The starting design is a nanobody (VHH) that sits against a YkgJ family cysteine cluster protein from Methanofollis, using mainly its CDR3 loop, with help from CDR1 and the framework. The structures are computed, and each outcome is a prediction drawn from the modeled interface, not a measurement.

Target sequence: MREEPFSCTLCGRCCMGSGRYIAVLKQTGPREYRCRETITRREFTARVEDRHLSLFARPSVQWTHPAACPFLRQDGVTYLCTIRASRPPFCREYRCVRMRVEKGAAAVGELRGKTGLKTKDAALLALWEGRIAHLDLQDREGRAEAARILEGAGYDPVWYVEAEDLTGTAPPS

Starting binder sequence: QLQLVESGGGLVQAGGSMRLSCAASRNDNITEMGWHRQAPGKQRELVAKISDEGADYADSVKGRFTISRDNTKNTVYLQMNSLKVEDTAVYYCAAVDTTLLRVYWGQGTQVTVSS

Co-folded model of the target and the binder:
Amino acid sequence: MREEPFSCTLCGRCCMGSGRYIAVLKQTGPREYRCRETITRREFTARVEDRHLSLFARPSVQWTHPAACPFLRQDGVTYLCTIRASRPPFCREYRCVRMRVEKGAAAVGELRGKTGLKTKDAALLALWEGRIAHLDLQDREGRAEAARILEGAGYDPVWYVEAEDLTGTAPPS
Amino acid sequence: QLQLVESGGGLVQAGGSMRLSCAASRNDNITEMGWHRQAPGKQRELVAKISDEGADYADSVKGRFTISRDNTKNTVYLQMNSLKVEDTAVYYCAAVDTTLLRVYWGQGTQVTVSS
């Protein structure tokens, strides 16, 4: 199963809506905030990174995108998470693109977040809907089965993973 | 919870004047208030904002519009002079709560400038 590290493209698309899921409860220090994930109601501490303090002082993205994460800031054409190292588990585990599908050298599809497969390849779409969409792709065994199905039909899936999952450190228990 | 109530909009002839008001339901932790506007088919844009550090204006309204704040009434005002047809828009009051990192918006008030 081919894997590559996920890298955020800084487009801001998912973070412009994530303010619905993150409530700031109070400021606990000059760059520190106590927050809650609104669905699970679990609390976490968000810390604005030193390298982002001047950017964080700029106007919030909420001025132009009211549902944006309160910690999102625009820098030119890119959007940066100013609390990246202290993101809650939801944000750390979210990959806006989870997998790409290649055929030969060409990318022909992408699995995007929770919205499913995006493709113009009708055979790939039919294969996905018929044999893959019901699999639990949060589970490694489900991903391995999806990869076998795709490879058997002549497609080459590449999964995006956390960089630490690629380093050969102890597997998660 | 912060509520913002706008008033003062309506119809005005080009060259005329109009004053918008926005009253906030509280004033603690509110560091900045301002006005944005949205014309039909366009994106919402900043018009003016005011904080303890002073006022800022969009280039298109400098010299014609004045923002002011009455902290005893939790109210921000936008005085609009020398109005042009292109000032026609829905004007939204906004306020920033820095403790909760939250921008609050009013429901908007229509300003229509006729030729």

Residues are numbered sequentially along each chain, not by an antibody scheme. The binder gathers Glu32 of CDR1, His36 of the framework, and Ala94, Val96 and Val103 of CDR3 around Trp63, in a helical segment of the target. Nearby, framework Trp105 rests on target Pro66. Binder Leu101 lies against a mostly aromatic patch formed by target Val24, Tyr33, Phe56 and Phe71, while its neighbor Leu100 meets Leu25 on a target strand. Each design is compared with the incumbent, the best design up to that point.

The first design carries V103Q, and predicted affinity falls. In the starting binder, Val103 lies against target Gln62 and Trp63 and hydrogen-bonds to Gln62 through its backbone. The glutamine variant has no reliably modeled binding position, but a polar amide is plausibly a poor substitute for hydrocarbon beside the tryptophan ring. Valine stays.

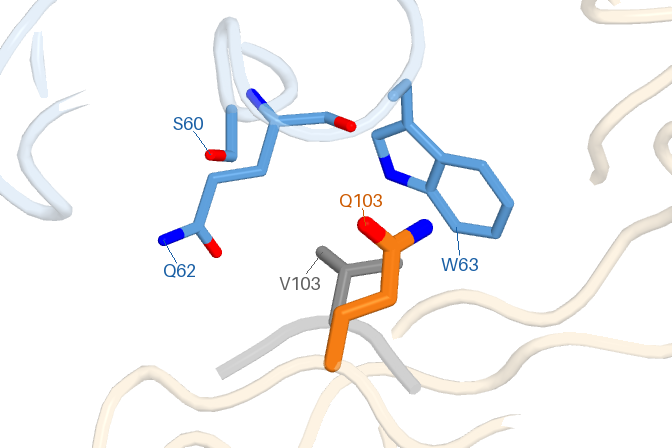
V103Q beside target Ser60, Gln62 and Trp63, with the old side chain in gray, the new one in orange and target residues in blue. Dashes in these pictures mark polar contacts in a single prediction; some don't hold up in repeat predictions, and the text doesn't count them.

R102L, in CDR3, scores far below the incumbent and is dropped. Binder Arg102 only grazes target Gln62, and the leucine variant cannot be placed with confidence, so direct contacts do not explain a loss this large. The arginine may matter through its charge or by supporting the shape of the loop.

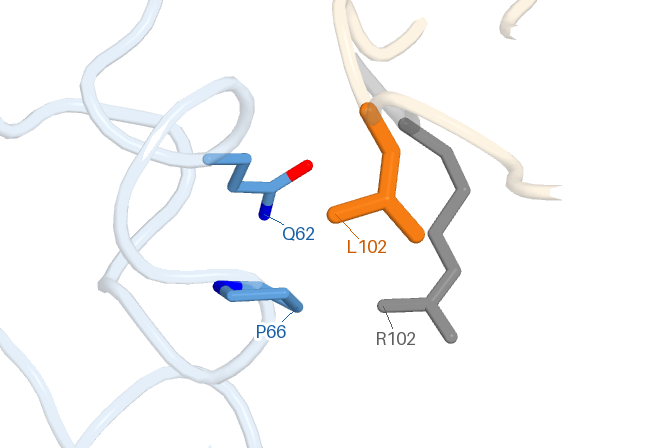
R102L near target Gln62 and Pro66, with the variant laid onto the earlier design's pose.

L101Q is predicted to be roughly neutral. The glutamine keeps the leucine's contacts with target Tyr33 and Phe56, gives up those with Val24 and Phe71, and forms a hydrogen bond to target Arg73. That polar interaction may offset the lost nonpolar packing. With no clear gain, the incumbent keeps Leu101.

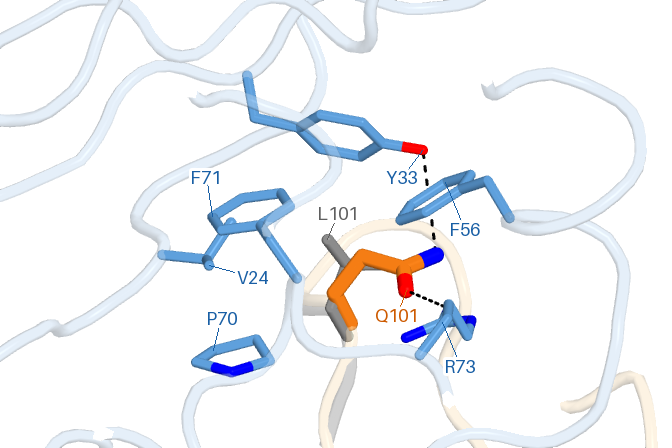
L101Q among target Val24, Tyr33, Phe56, Pro70, Phe71 and Arg73.

With L100F, the design is expected to be a weaker binder. Leu100 of CDR3 makes an aliphatic contact with target Leu25, and the phenylalanine variant yields no dependable complex to compare with it. A larger, rigid ring may fit less well against this strand, and leucine is retained.

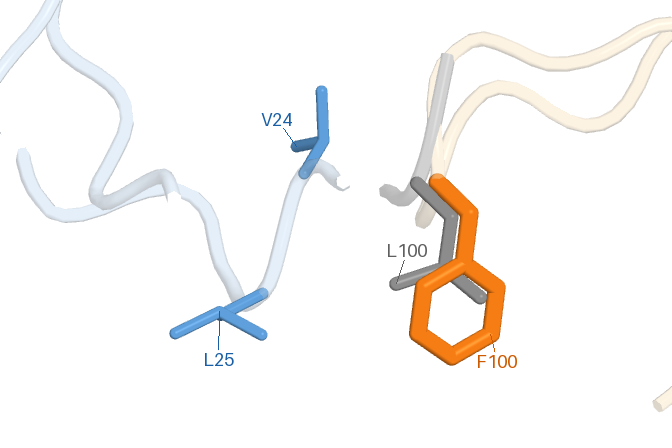
L100F next to target Val24 and Leu25.

Predicted affinity falls sharply with L101T, which is not kept. Where binder Leu101 reaches target Val24, Tyr33, Phe56 and Phe71, the placement of the threonine variant is uncertain. Polarity alone is an unlikely cause, since glutamine is tolerated here. Threonine is shorter and branches at the beta carbon, next to the backbone, so it probably cannot extend across the patch.

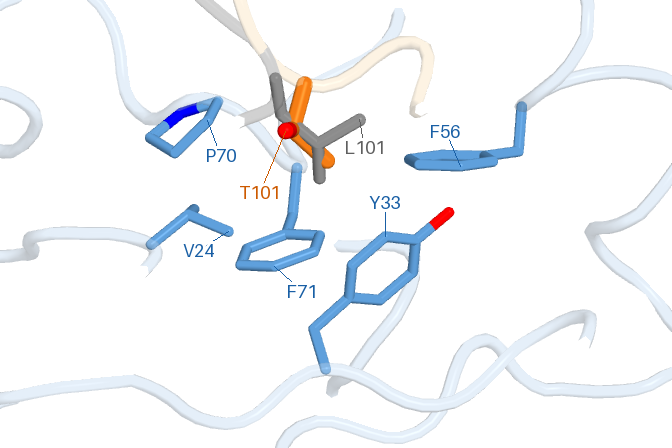
L101T with target Val24, Tyr33, Phe56, Pro70 and Phe71.

V103L scores above the incumbent and is carried forward. The longer side chain still lies against target Gln62 and Trp63 and now reaches Pro66, although the backbone hydrogen bond from position 103 to Gln62 is absent. Instead, the backbone of binder Leu101 bonds to Gln62, while binder Glu32 gains packing with target Pro59 and a hydrogen bond to the backbone of target Ser60. The benefit may therefore combine added nonpolar contact with a small resettling of the interface.

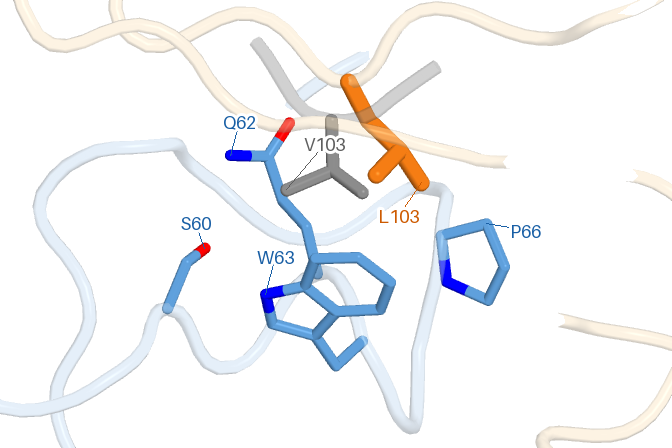
V103L alongside target Ser60, Gln62, Trp63 and Pro66.

At the same position, L103K is predicted to be strongly deleterious. It replaces the leucine that covers target Gln62, Trp63 and Pro66, and no trustworthy arrangement emerges for the variant. Lysine has ample length, but its charged tip would be costly to shield from water. Together with the glutamine result, this suggests a site that prefers nonpolar side chains, and Leu103 remains.

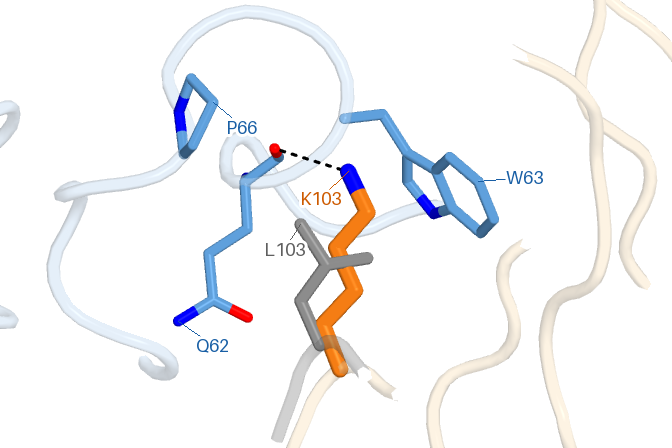
L103K beside target Gln62, Trp63 and Pro66.

The L101Y design is expected to be a much weaker binder and is set aside. In the incumbent, Leu101 contacts target Val24, Tyr33, Phe56, Pro70 and Phe71, with its backbone bonded to Gln62. The tyrosine variant cannot be positioned reliably. Although aromatic neighbors might seem to invite another ring, the space between them may not accommodate one so long and rigid.

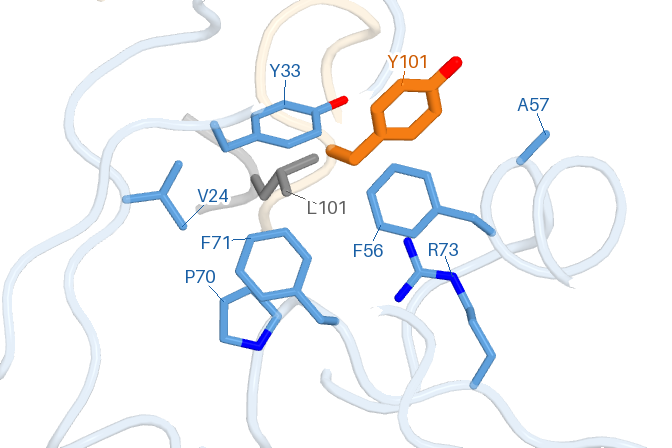
L101Y among target Val24, Tyr33, Phe56, Ala57, Pro70, Phe71 and Arg73.

In CDR1, E32F makes predicted affinity fall steeply. Binder Glu32 lies against target Pro59 and Trp63 and hydrogen-bonds to both Trp63 and the Ser60 backbone. The variant's own contacts are uncertain, but a phenyl ring cannot reproduce those bonds, and their loss or the added bulk could account for the result. The glutamate is kept.

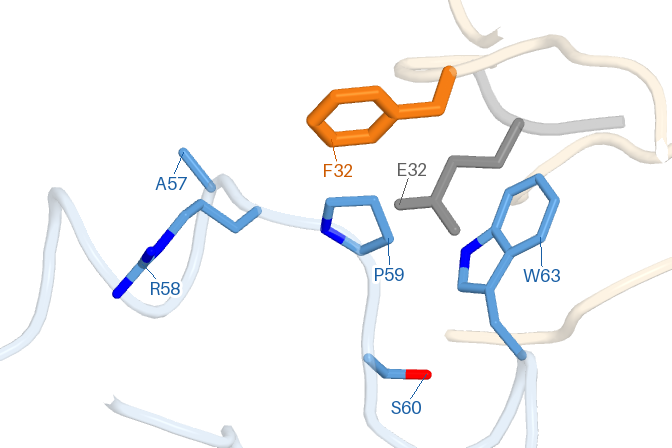
E32F near target Ala57, Arg58, Pro59, Ser60 and Trp63.

L101V scores far below the incumbent. Valine touches the same target residues as leucine, namely Val24, Tyr33, Phe56, Pro70 and Phe71, but the backbone hydrogen bond to target Gln62 shifts from binder position 101 to Leu103. These modest changes do not readily explain the size of the loss. As with threonine, a short, beta-branched side chain may fill the patch less well or strain the loop in reaching it. Leucine stays.

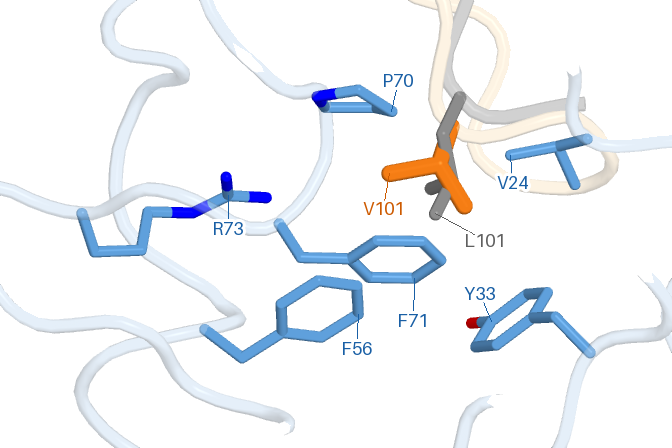
L101V with target Val24, Tyr33, Phe56, Pro70, Phe71 and Arg73.

Predicted affinity rises with T98R. Thr98 of CDR3 only brushes target Gln27 and Tyr33, whereas the arginine rests against Gln27 and makes a backbone hydrogen bond to Tyr33. No salt bridge is seen, so the gain seems to come from closer contact with the target's strands more than from charge pairing. The incumbent now carries T98R+V103L.

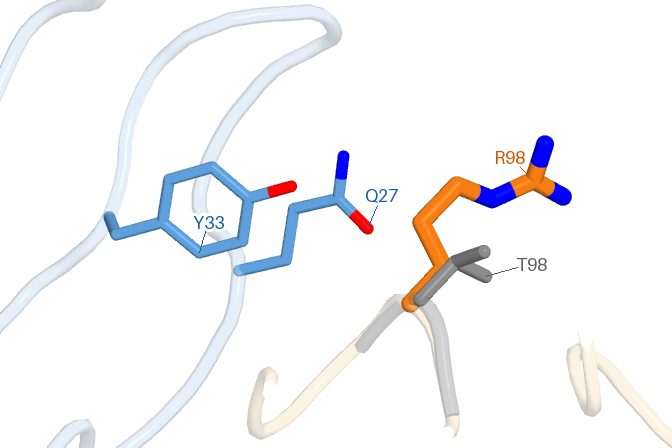
T98R beside target Gln27 and Tyr33.

M33V, in CDR1, is predicted to be deleterious and is not adopted. Methionine and valine alike make only marginal contact with target Trp63, so the interface offers no direct explanation. The mutation may disturb the binder's own packing next to Glu32.

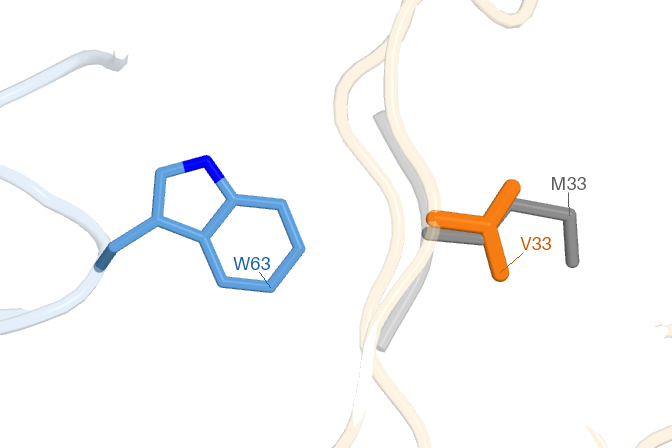
M33V near target Trp63.

With V96Q, the design is expected to bind much more weakly. Binder Val96 sits against target Trp63, while the glutamine merely skims Ser60, Gln62 and Trp63. The backbone hydrogen bond from binder Leu101 to target Gln62 also disappears. The amide appears to surrender nonpolar contact with the indole ring without finding a polar partner in return, and the incumbent is unchanged.

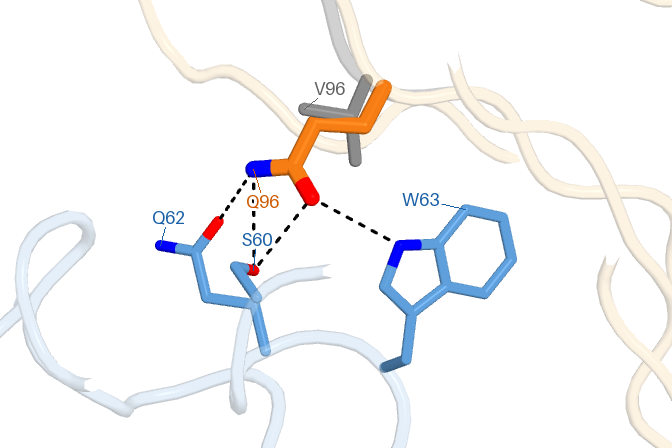
V96Q alongside target Ser60, Gln62 and Trp63.

L101F brings a large fall in predicted affinity and is rejected. The incumbent's leucine spans target Val24, Tyr33, Phe56, Pro70 and Phe71, whereas the modeling leaves the phenylalanine variant's position unresolved. Because phenylalanine fares poorly just as tyrosine does, the ring itself is a likelier obstacle than the tyrosine hydroxyl.

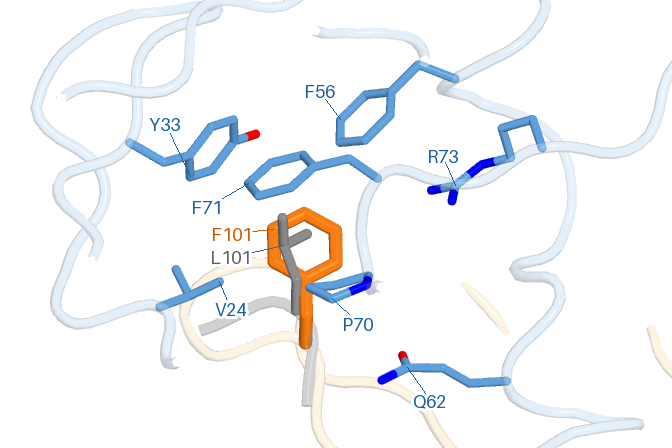
L101F among target Val24, Tyr33, Phe56, Gln62, Pro70, Phe71 and Arg73.

L100F, now on the T98R+V103L background, scores below the incumbent. Here the phenylalanine is modeled against target Leu25, just as the leucine is, but the backbone hydrogen bond between binder Arg98 and target Tyr33 is lost. The ring gains no new partner and may displace the neighboring part of CDR3. Leu100 is retained.

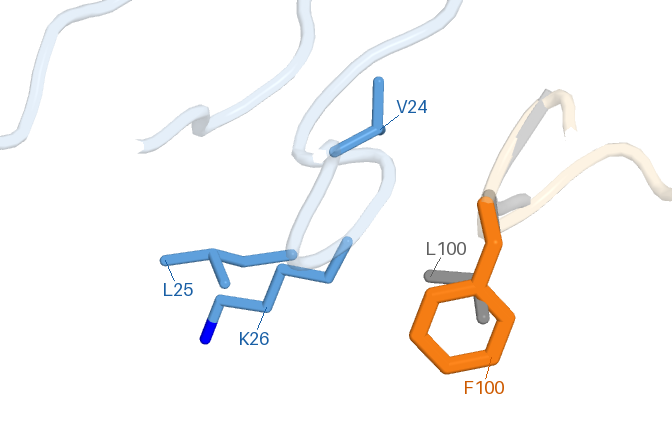
L100F next to target Val24, Leu25 and Lys26.

The V96Y design is expected to be a stronger binder. Tyrosine preserves the valine's contact with target Trp63 and extends to Ser60. Elsewhere, binder Arg98 loses its backbone hydrogen bond to target Tyr33, binder Thr99 loses a backbone-to-backbone bond with target Gln27, and binder Leu100 comes away from target Leu25. Broader packing by the ring around Trp63, which glutamine does not supply, apparently outweighs these losses along the strands. V96Y joins T98R+V103L in the incumbent.

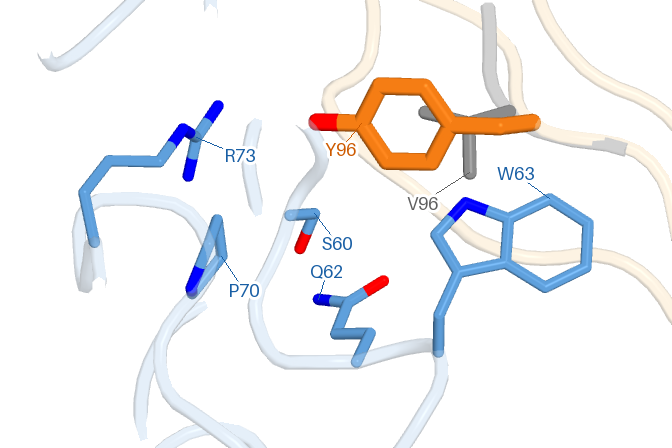
V96Y with target Ser60, Gln62, Trp63, Pro70 and Arg73.

R98K leaves predicted affinity about where it is. On this background, binder Arg98 makes only glancing contact with target Gln27 and Tyr33, and lysine does the same. Exchanging one long, positively charged side chain for another plausibly matters little at so loosely engaged a position. Arginine stays.

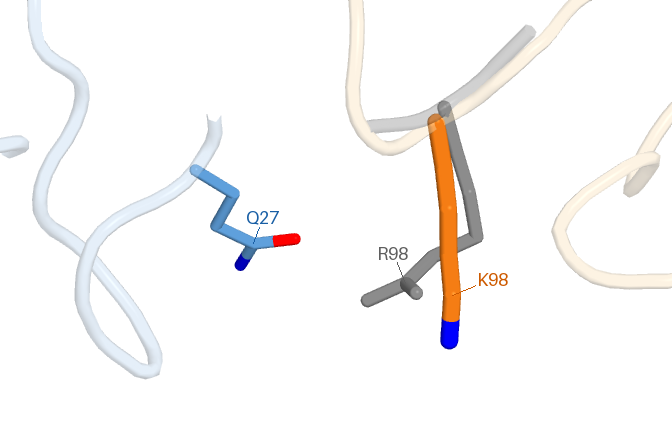
R98K near target Gln27.

L101F, with Tyr96 now in the binder, is predicted to be strongly deleterious. The phenylalanine keeps the backbone hydrogen bond to target Gln62 and the contacts with Val24, Tyr33, Phe56 and Pro70, but no longer meets Phe71. That difference alone seems small for so large a loss, and the ring may simply match the contour of the patch less well than leucine. The mutation is not kept.

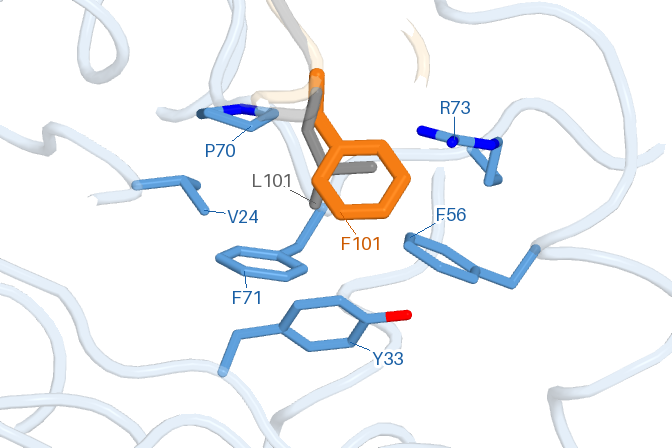
L101F beside target Val24, Tyr33, Phe56, Pro70, Phe71 and Arg73.

The best design overall is V96Y+T98R+V103L. It scores far above the starting design, and its interface is modeled with confidence.

Final binder sequence: QLQLVESGGGLVQAGGSMRLSCAASRNDNITEMGWHRQAPGKQRELVAKISDEGADYADSVKGRFTISRDNTKNTVYLQMNSLKVEDTAVYYCAAYDRTLLRLYWGQGTQVTVSS

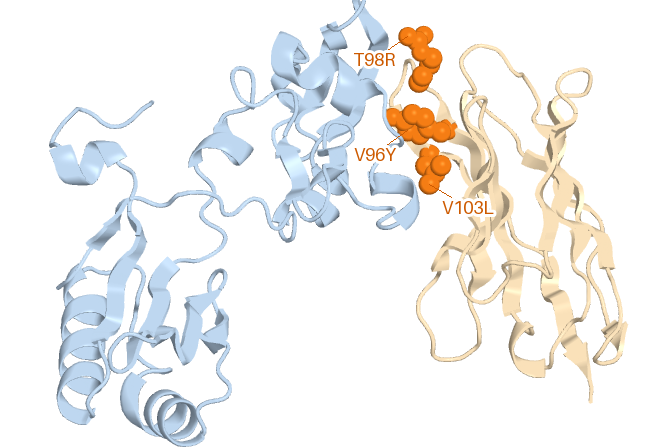
The whole final complex, with the target in pale blue, the binder in pale orange and the side chains that differ from the start as orange spheres.

The predictions favor a binder that closely surrounds target Trp63. In the final design, binder Glu32, His36, Leu46, Lys49, Ala94, Tyr96 and Leu103 all lie against it, with hydrogen bonds from Glu32 to that residue and from His36 to its backbone. The backbones of binder Leu101 and Leu103 bond to target Gln62, and binder Trp105 covers target Pro66. Among the side chains tried around this site, position 96 does best with tyrosine and position 103 with leucine, each offering more packing surface than valine. Glutamine at either position and lysine at 103 are disfavored. Added hydrophobic bulk is not a general remedy, however, since position 32 strongly prefers its hydrogen-bonding glutamate to phenylalanine.

At the target patch of Val24, Tyr33, Phe56, Pro70 and Phe71, the predictions favor a medium-length side chain without beta branching at binder position 101. Leucine and glutamine serve about equally where compared, while valine, threonine, phenylalanine and tyrosine all carry large predicted penalties. Toward the target's strands, binder position 100 prefers leucine to phenylalanine. Position 98 gains from arginine over threonine, although its contacts fade once Tyr96 is present and lysine then does about as well. The predictions also favor keeping binder Arg102 and Met33, which have little contact with the target yet lose predicted affinity with the replacements tried.